Nanobody variants against the bacterial PTS cellobiose transporter subunit IIA

Target sequence: MSKVERLSEVAMKIITCAGLAKSNYLLALEDAKKGNMEEAHKKLQEGSDVFSEAHHIHASALSDEMKQLEPQVTLLLVHAEDQLMNAETIKILVQELMEIHQPQ

Starting nanobody, numbered sequentially rather than by an antibody scheme: QVQLQESGGGLVQPGGSLRLSCAASGFTSRIVWMYWVRQAPGEGREWVSVIYVKHGATTYADSVKGRFTIARDNVKNTLYLLMDSLKSDDTAVYYCAADVRIGDSYYTEKHWGQGTQVTVSS

Predicted complex (target, then binder):
């Protein structure tokens, strides 16, 4: 397989997992706003599990790049990196917002 | 271990629809990702769509968004590609692929089907 084909596959999988993680984090916040804290934490955990899959894919790709003496960059892969960072940032903010909505 | 067999290709007019199938057999519980990939004559392979088997989440190439749908039947272990609004540019051999987990590791091995021809022409 060509380099572009391999990196496109990596990017599509990361985008898939990052999108799913973000969706779960945002749905967790919706549950917390309604006082459904048990469901909120469940969705937060589901998002974190999916994010872990994206992290493993990314770590594997990084390990392969370190074995090669050439850059492994495409625009689609840069987009995938943006989605990973967005998902992690959203998780952090959702966790803080859930604490604000936690019942006393 | 895992074997993939595509079917459902054929000749269709522009604007038409087709459904491709990919039957998975063998130790299918180890499948993590499934894909549709196409190759037009004289061109490289293009990733069309991917599905994360555990959660059912999908991603599509921009060239097929809104026209193609990837779906999986968990009972039959069959992957589908529903193709609507077909164009001449969609003419290609369509391959099914799967990432299969190796042992207890996080590493996977890619398995490929034999391909099915889709021809969009008037």
């Amino acid at each position: 397989m060509s380099k572009v084909e391999r990196l496109s596959e990596v990017a599509m999988k990361i985008i898939t997992c990052a999108g799913l993680a973000k969706s779960n984090y945002l749905l967790a916040l919706e549950d917390a706003k309604k006082g459904n804290m048990e469901e909120a934490h469940k969705k937060l955990q589901e998002g974190s599990d999916v994010f872990s899959e994206a992290h493993h894919i990314h770590a594997s790709a990084l390990s392969d790049e370190m074995k090669q003496l050439e850059p492994q960059v495409t625009l689609l892969l840069v987009h995938a990196e943006d989605q990973l960072m967005n998902a992690e940032t959203i998780k952090i903010l959702v966790q803080e917002l859930m604490e604000i909505h936690q019942p006393q | 271990q895992v074997q993939l067999q595509e079917s459902g290709g054929g000749l269709v007019q522009p604007g038409g629809s087709l459904r491709l199938s990919c039957a998975a057999s063998g130790f299918t519980s180890r499948i993590v990702w499934m894909y549709w990939v196409r190759q037009a004559p004289g061109e490289g392979r293009e990733w069309v769509s991917v599905i994360y088997v555990k959660h059912g989440a999908t991603t599509y190439a921009d060239s097929v968004k809104g026209r193609f749908t990837i779906a999986r039947d968990n009972v039959k272990n069959t992957l589908y590609l529903l193709m609507d609004s077909l164009k001449s540019d969609d003419t290609a051999v369509y391959y099914c692929a799967a990432d299969v987990r190796i042992g207890d590791s996080y590493y996977t091995e890619k398995h490929w089907g034999q391909g099915t021809q889709v021809t969009v022409s008037s």

All structures and binding effects here are computed estimates, untested by experiment.

1. What is the net effect on binding when the starting nanobody receives p.His55Tyr? Prediction: a net gain. In CDR2, tyrosine rests against target Leu20 and Val50, as histidine does, and its larger ring probably covers this nonpolar patch better. The variant becomes the working design, the basis for the next comparison.

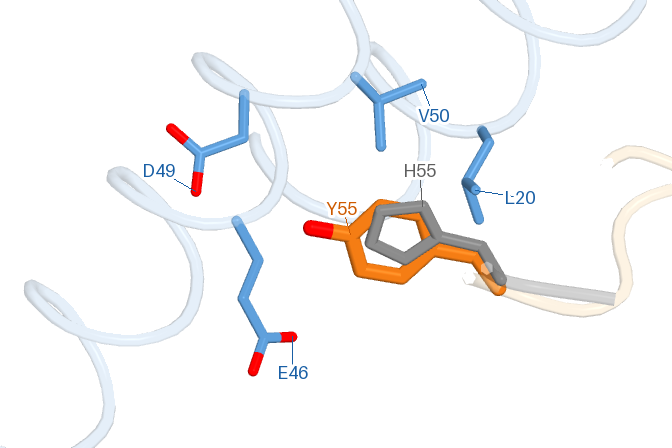
Replacement p.His55Tyr near target Leu20 and Val50, with the old side chain gray, the new one orange and target residues blue. The close-ups each come from a single predicted structure, whose polar contacts are dashed; the discussion ignores those that don't recur across predictions.

2. Does the p.Thr59Tyr variant bind more tightly or more loosely than the working design? Prediction: neither; it binds about as well. This CDR2 position keeps touching target Met12 and reaches Ile15, but gives up its hydrogen bond to Thr16. Binder Tyr55 gains target Glu46, while binder Val50 loses target Met12. Gains and losses may cancel, and Thr59 stays.

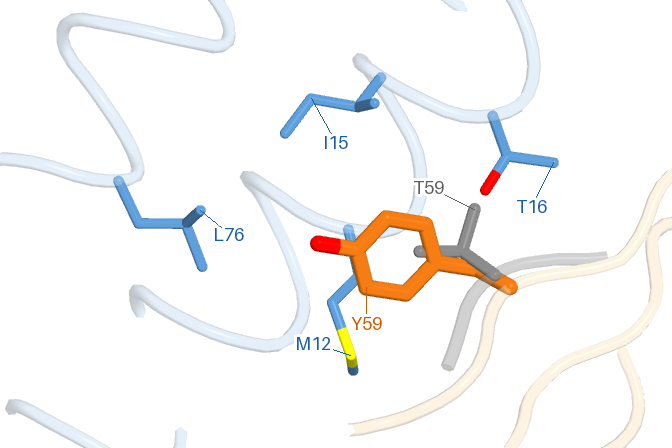
Replacement p.Thr59Tyr near target Met12, Ile15 and Thr16.

3. How does p.Tyr55Trp/p.Asp99Trp look for binding? Prediction: very poor; binding deteriorates sharply. Beforehand, binder Tyr55 covers target Leu20 and Val50, and Asp99 in CDR3 forms a salt bridge with target Lys13. The variant cannot be placed reliably, so its contacts are unknown, and neither replacement can be blamed alone. Both are dropped.

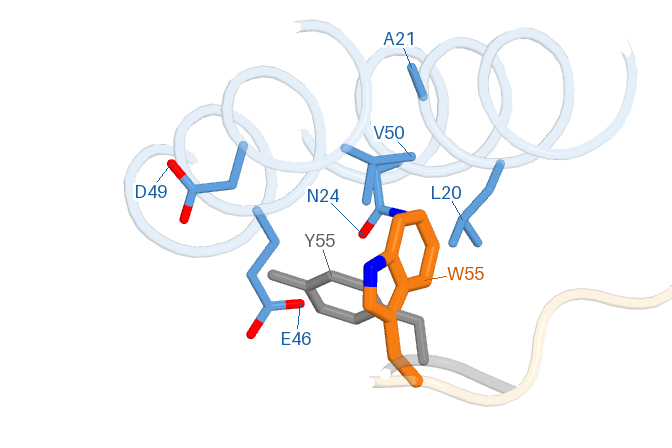
Replacement p.Tyr55Trp, overlaid on the earlier pose, near target Leu20 and Val50.

4. Is p.Tyr106Arg a favorable change for binding? Prediction: yes, favorable. In CDR3, arginine keeps tyrosine's contact with target His56 and adds a hydrogen bond to it. That may outweigh the loss of the hydrogen bond between binder Trp33 and target Glu53. Arg106 joins the working design.

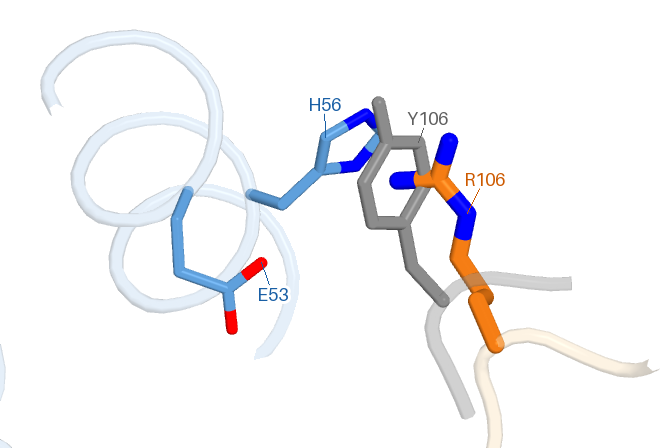
Replacement p.Tyr106Arg near target Glu53 and His56.

5. What does p.Tyr52Lys/p.Ala57Asn do to the strength of the complex? Prediction: weakens it greatly. In CDR2, lysine retains tyrosine's contact with target Cys17 and turns packing against Glu53 into a salt bridge. Asparagine retains alanine's contact with target Leu20, and also touches Thr16 and hydrogen-bonds to its backbone. These apparent gains do not explain the result, and the pair is discarded.

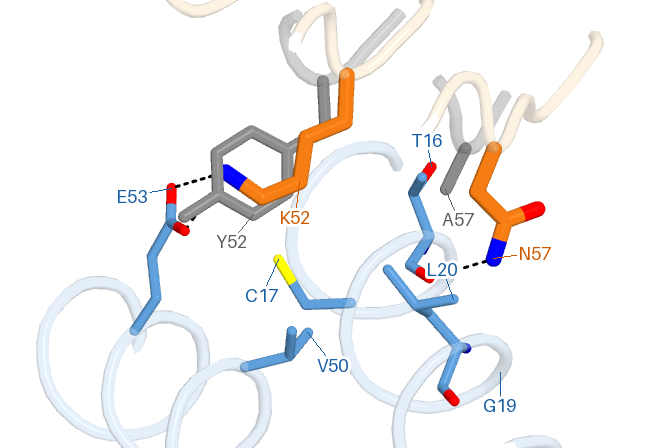
Replacements p.Tyr52Lys/p.Ala57Asn near target Thr16, Cys17, Leu20 and Glu53.

6. What is the net effect on binding of adding p.Asp99Leu to the working design? Prediction: a large net loss. Binder Asp99 pairs with target Lys13 despite lying near the negative Glu9. No dependable pose emerges with leucine, but losing the salt bridge plausibly costs more than relieving the repulsion saves. Asp99 remains.

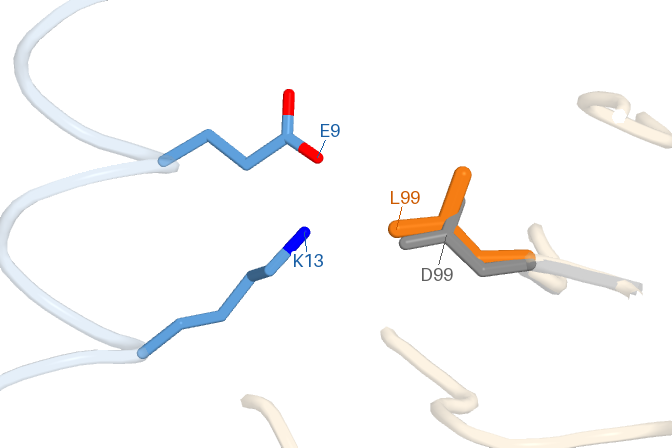
Replacement p.Asp99Leu, overlaid on the earlier pose, near target Glu9 and Lys13.

7. How does binding look with p.Ser29Asp/p.Tyr52Arg? Prediction: promising; it improves. Binder position 52 leaves target Cys17 but stays against Glu53, now with a salt bridge, while binder Arg106 loses its hydrogen bond and packing with target His56. Position 29 in CDR1 has no lasting target contact before or after. The new charge pair is the likelier cause, though this round does not isolate it. Both replacements are carried forward.

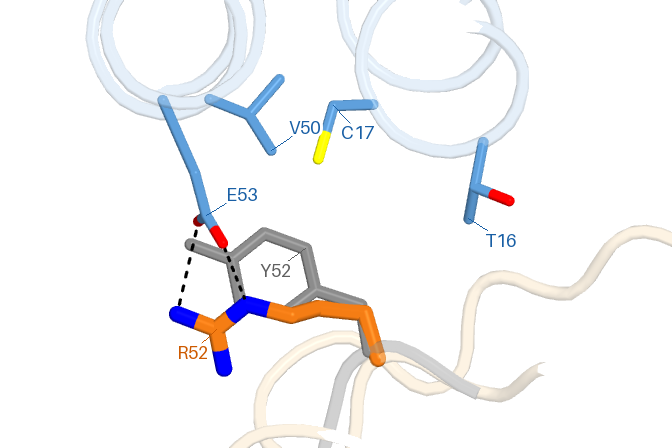
Replacement p.Tyr52Arg near target Cys17 and Glu53.

8. Would p.Thr59Tyr/p.Arg106Tyr be favorable for binding? Prediction: no, unfavorable. Binder Tyr59 keeps target Met12 and adds Ile15, but forfeits threonine's hydrogen bonds to the side chain and backbone of Thr16. Binder Val50 also loses target Met12. Binder Tyr106 lies against target His56, which arginine only grazes, yet this apparently cannot compensate. Neither replacement is kept.

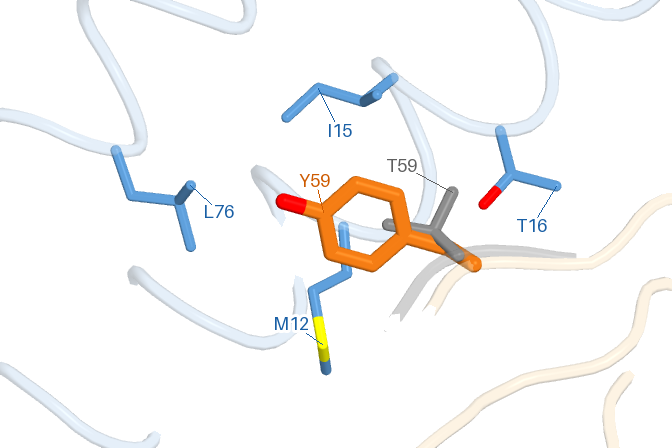
Replacement p.Thr59Tyr near target Met12, Ile15 and Thr16.

9. What does p.Thr59Met do to the strength of the complex? Prediction: weakens it. Methionine preserves contact with target Met12 and extends to Ile15, but lacks the hydroxyl that bonds to Thr16. Its extra nonpolar contact seems too little to repay that loss, so the working design keeps Thr59.

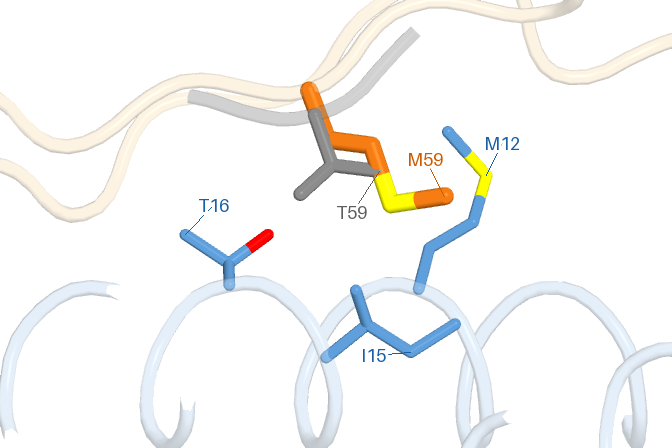
Replacement p.Thr59Met near target Met12, Ile15 and Thr16.

10. What net effect does p.Asp99Glu/p.Arg106Leu have on binding? Prediction: a large net loss. Like aspartate, binder Glu99 pairs with target Lys13 near Glu9, and binder Leu106 meets target His56 more fully than arginine does. However, binder Tyr35 loses its hydrogen bonds to target Glu9 and Lys13, and binder Trp47 loses target Met1. The longer acid may disturb this polar network, although leucine could share the blame. Both are set aside.

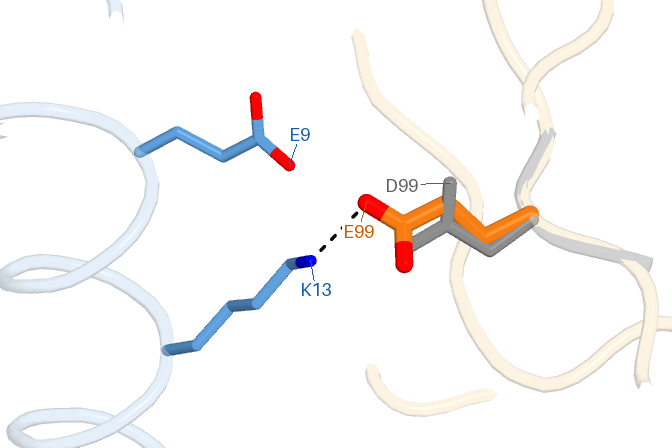
Replacement p.Asp99Glu near target Glu9 and Lys13.

11. Does the p.Ala57Gln variant hold the target more tightly or more loosely than the working design? Prediction: more loosely. Alanine touches target Leu20, whereas glutamine touches Thr16 as well. Fitting a longer, polar side chain against this helix may cost more than the contact returns. Ala57 stays.

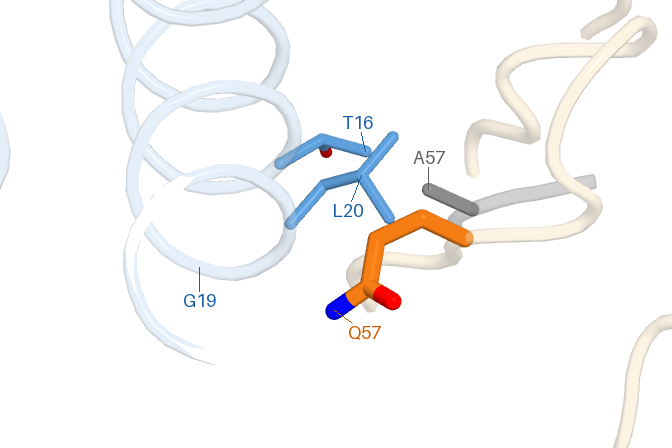
Replacement p.Ala57Gln near target Thr16, Gly19 and Leu20.

12. How does p.Thr58Tyr look for binding? Prediction: unremarkable, with binding about unchanged. Either residue at this CDR2 position only brushes target Thr16, so the ring seems to have little to offer. Binder Thr59 loses its hydrogen bond to the target Thr16 backbone without evident cost. The replacement is not adopted.

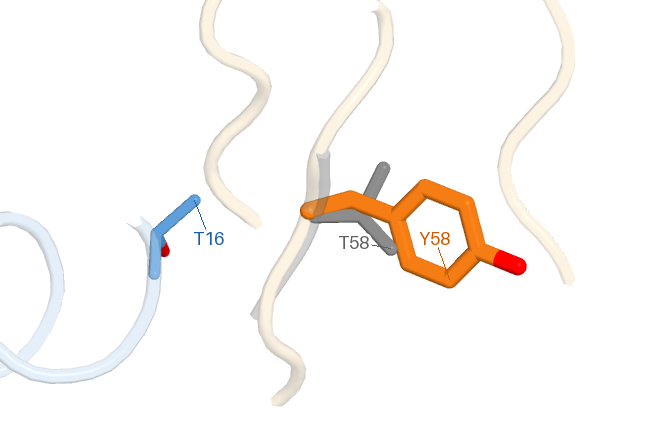
Replacement p.Thr58Tyr near target Thr16.

13. Is p.Trp33Glu/p.Asp99Tyr a favorable change for binding? Prediction: no, highly unfavorable. In the working design, CDR1 Trp33 lies across target Lys13, Thr16 and Cys17 and hydrogen-bonds to Glu53, while binder Asp99 pairs with target Lys13. The variant has no trustworthy placement, but removing both the broad ring and the salt bridge could undermine the center of the interface. The pair is rejected.

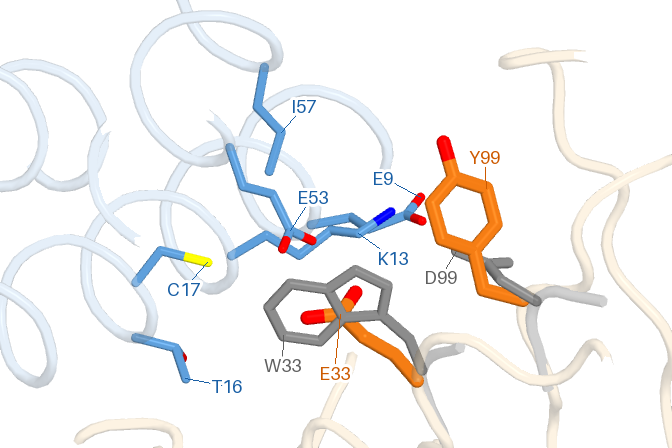
Replacements p.Trp33Glu/p.Asp99Tyr, overlaid on the earlier pose, near target Lys13, Thr16, Cys17 and Glu53.

14. How does p.Ala57Ile affect the strength of the complex? Prediction: weakens it greatly. Isoleucine adds target Thr16 to alanine's contact with Leu20. Since polar glutamine and nonpolar isoleucine both fare worse, size is the likely problem, which may also account for the round with asparagine. Alanine is retained.

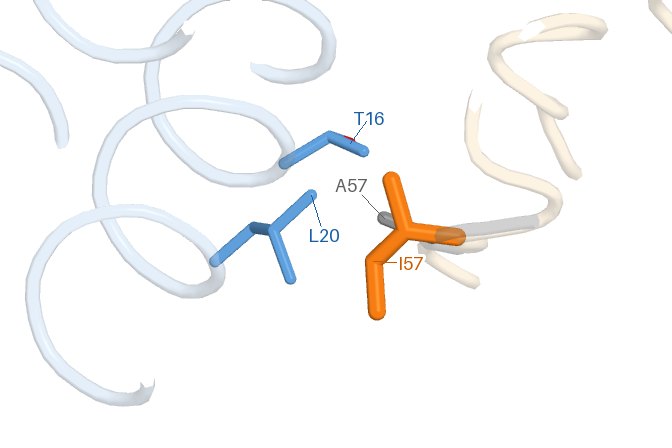
Replacement p.Ala57Ile near target Thr16 and Leu20.

15. What is the net effect on binding when the working design takes p.Val50Phe? Prediction: a large net loss. Binder Val50 in CDR2 touches target Met12, while phenylalanine also reaches Glu9 and Lys13. The ring may crowd its neighbors, since binder Trp47 stops packing against target Glu5 and Ser8, and binder Thr59 loses its bond to the target Thr16 backbone. Valine stays.

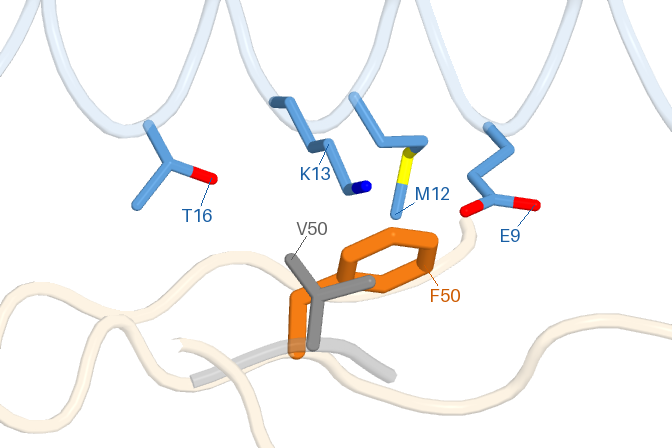
Replacement p.Val50Phe near target Glu9, Met12 and Lys13.

16. Is binding tighter or looser with p.Lys110Tyr than with the working design? Prediction: much looser. Lys110 in CDR3 forms a salt bridge with target Glu9, although the target's positive Lys13 is close. Neutral tyrosine cannot supply that pairing, a plausible cause, but the variant's position is too uncertain to show new contacts. Lys110 remains.

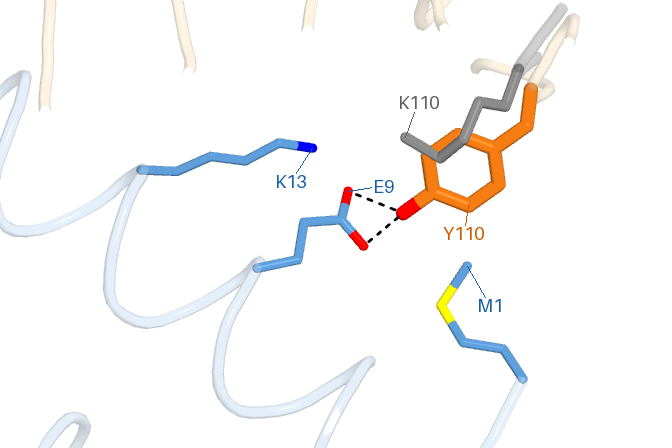
Replacement p.Lys110Tyr, overlaid on the earlier pose, near target Met1, Glu9 and Lys13.

17. How does p.Arg52Tyr/p.Thr59Tyr look for binding? Prediction: poor; binding deteriorates. Binder Tyr52 touches target Cys17 and Glu53 without arginine's salt bridge. Binder Tyr59 keeps target Met12 but trades the Thr16 hydrogen bonds for contact with Ile15. Binder Arg106 regains target His56, and binder Val50 loses target Met12. As p.Thr59Tyr alone is neutral in round 2, the missing salt bridge is a reasonable suspect, though the backgrounds differ. Neither replacement is kept.

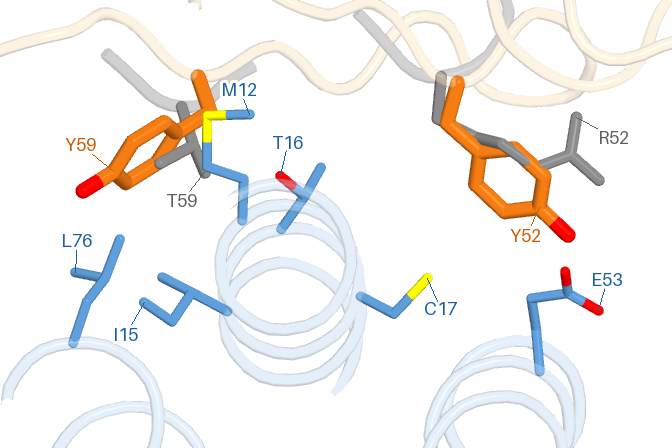
Replacements p.Arg52Tyr/p.Thr59Tyr near target Met12, Ile15, Thr16, Cys17 and Glu53.

The best design overall comes from round 7 and carries p.Ser29Asp/p.Tyr52Arg/p.His55Tyr/p.Tyr106Arg. It is predicted to bind far better than the start, with moderate confidence in its modeled interface.

Final sequence: QVQLQESGGGLVQPGGSLRLSCAASGFTDRIVWMYWVRQAPGEGREWVSVIRVKYGATTYADSVKGRFTIARDNVKNTLYLLMDSLKSDDTAVYYCAADVRIGDSRYTEKHWGQGTQVTVSS

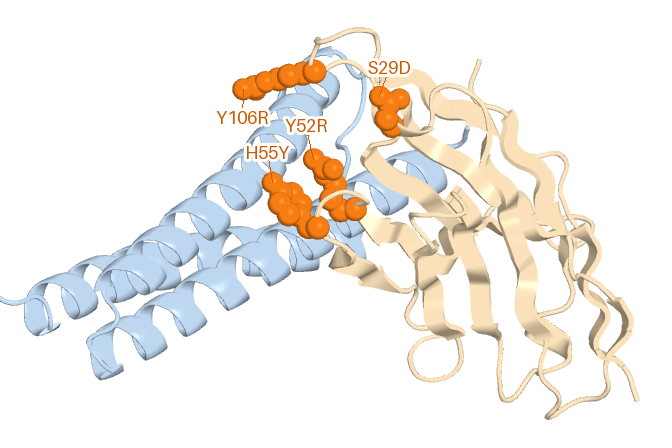
The final complex, with the target pale blue, the binder pale orange and side chains differing from the start as orange spheres.

Against this largely helical site, the predictions favor matched charges: binder Asp99 opposite target Lys13, binder Lys110 opposite target Glu9, and probably binder Arg52 opposite target Glu53. Binder Tyr35 hydrogen-bonds to target Glu9 and Lys13. Broad packing comes from binder Trp33 and framework Trp47, and framework Arg45 holds target Glu5, though none of these supporting residues is varied alone.

They also favor tyrosine at binder position 55, over target Leu20 and Val50, and compact binder residues along the target helix bearing Met12 and Thr16: valine at 50, alanine at 57 and hydrogen-bonding threonine at 59, where tyrosine is at best neutral. Binder Arg106 helps when introduced, although it hardly contacts the target in the final model. The changes to avoid are added bulk at 50 or 57 and loss of charge at 99 or 110. Extra contacts alone do not promise better predicted binding.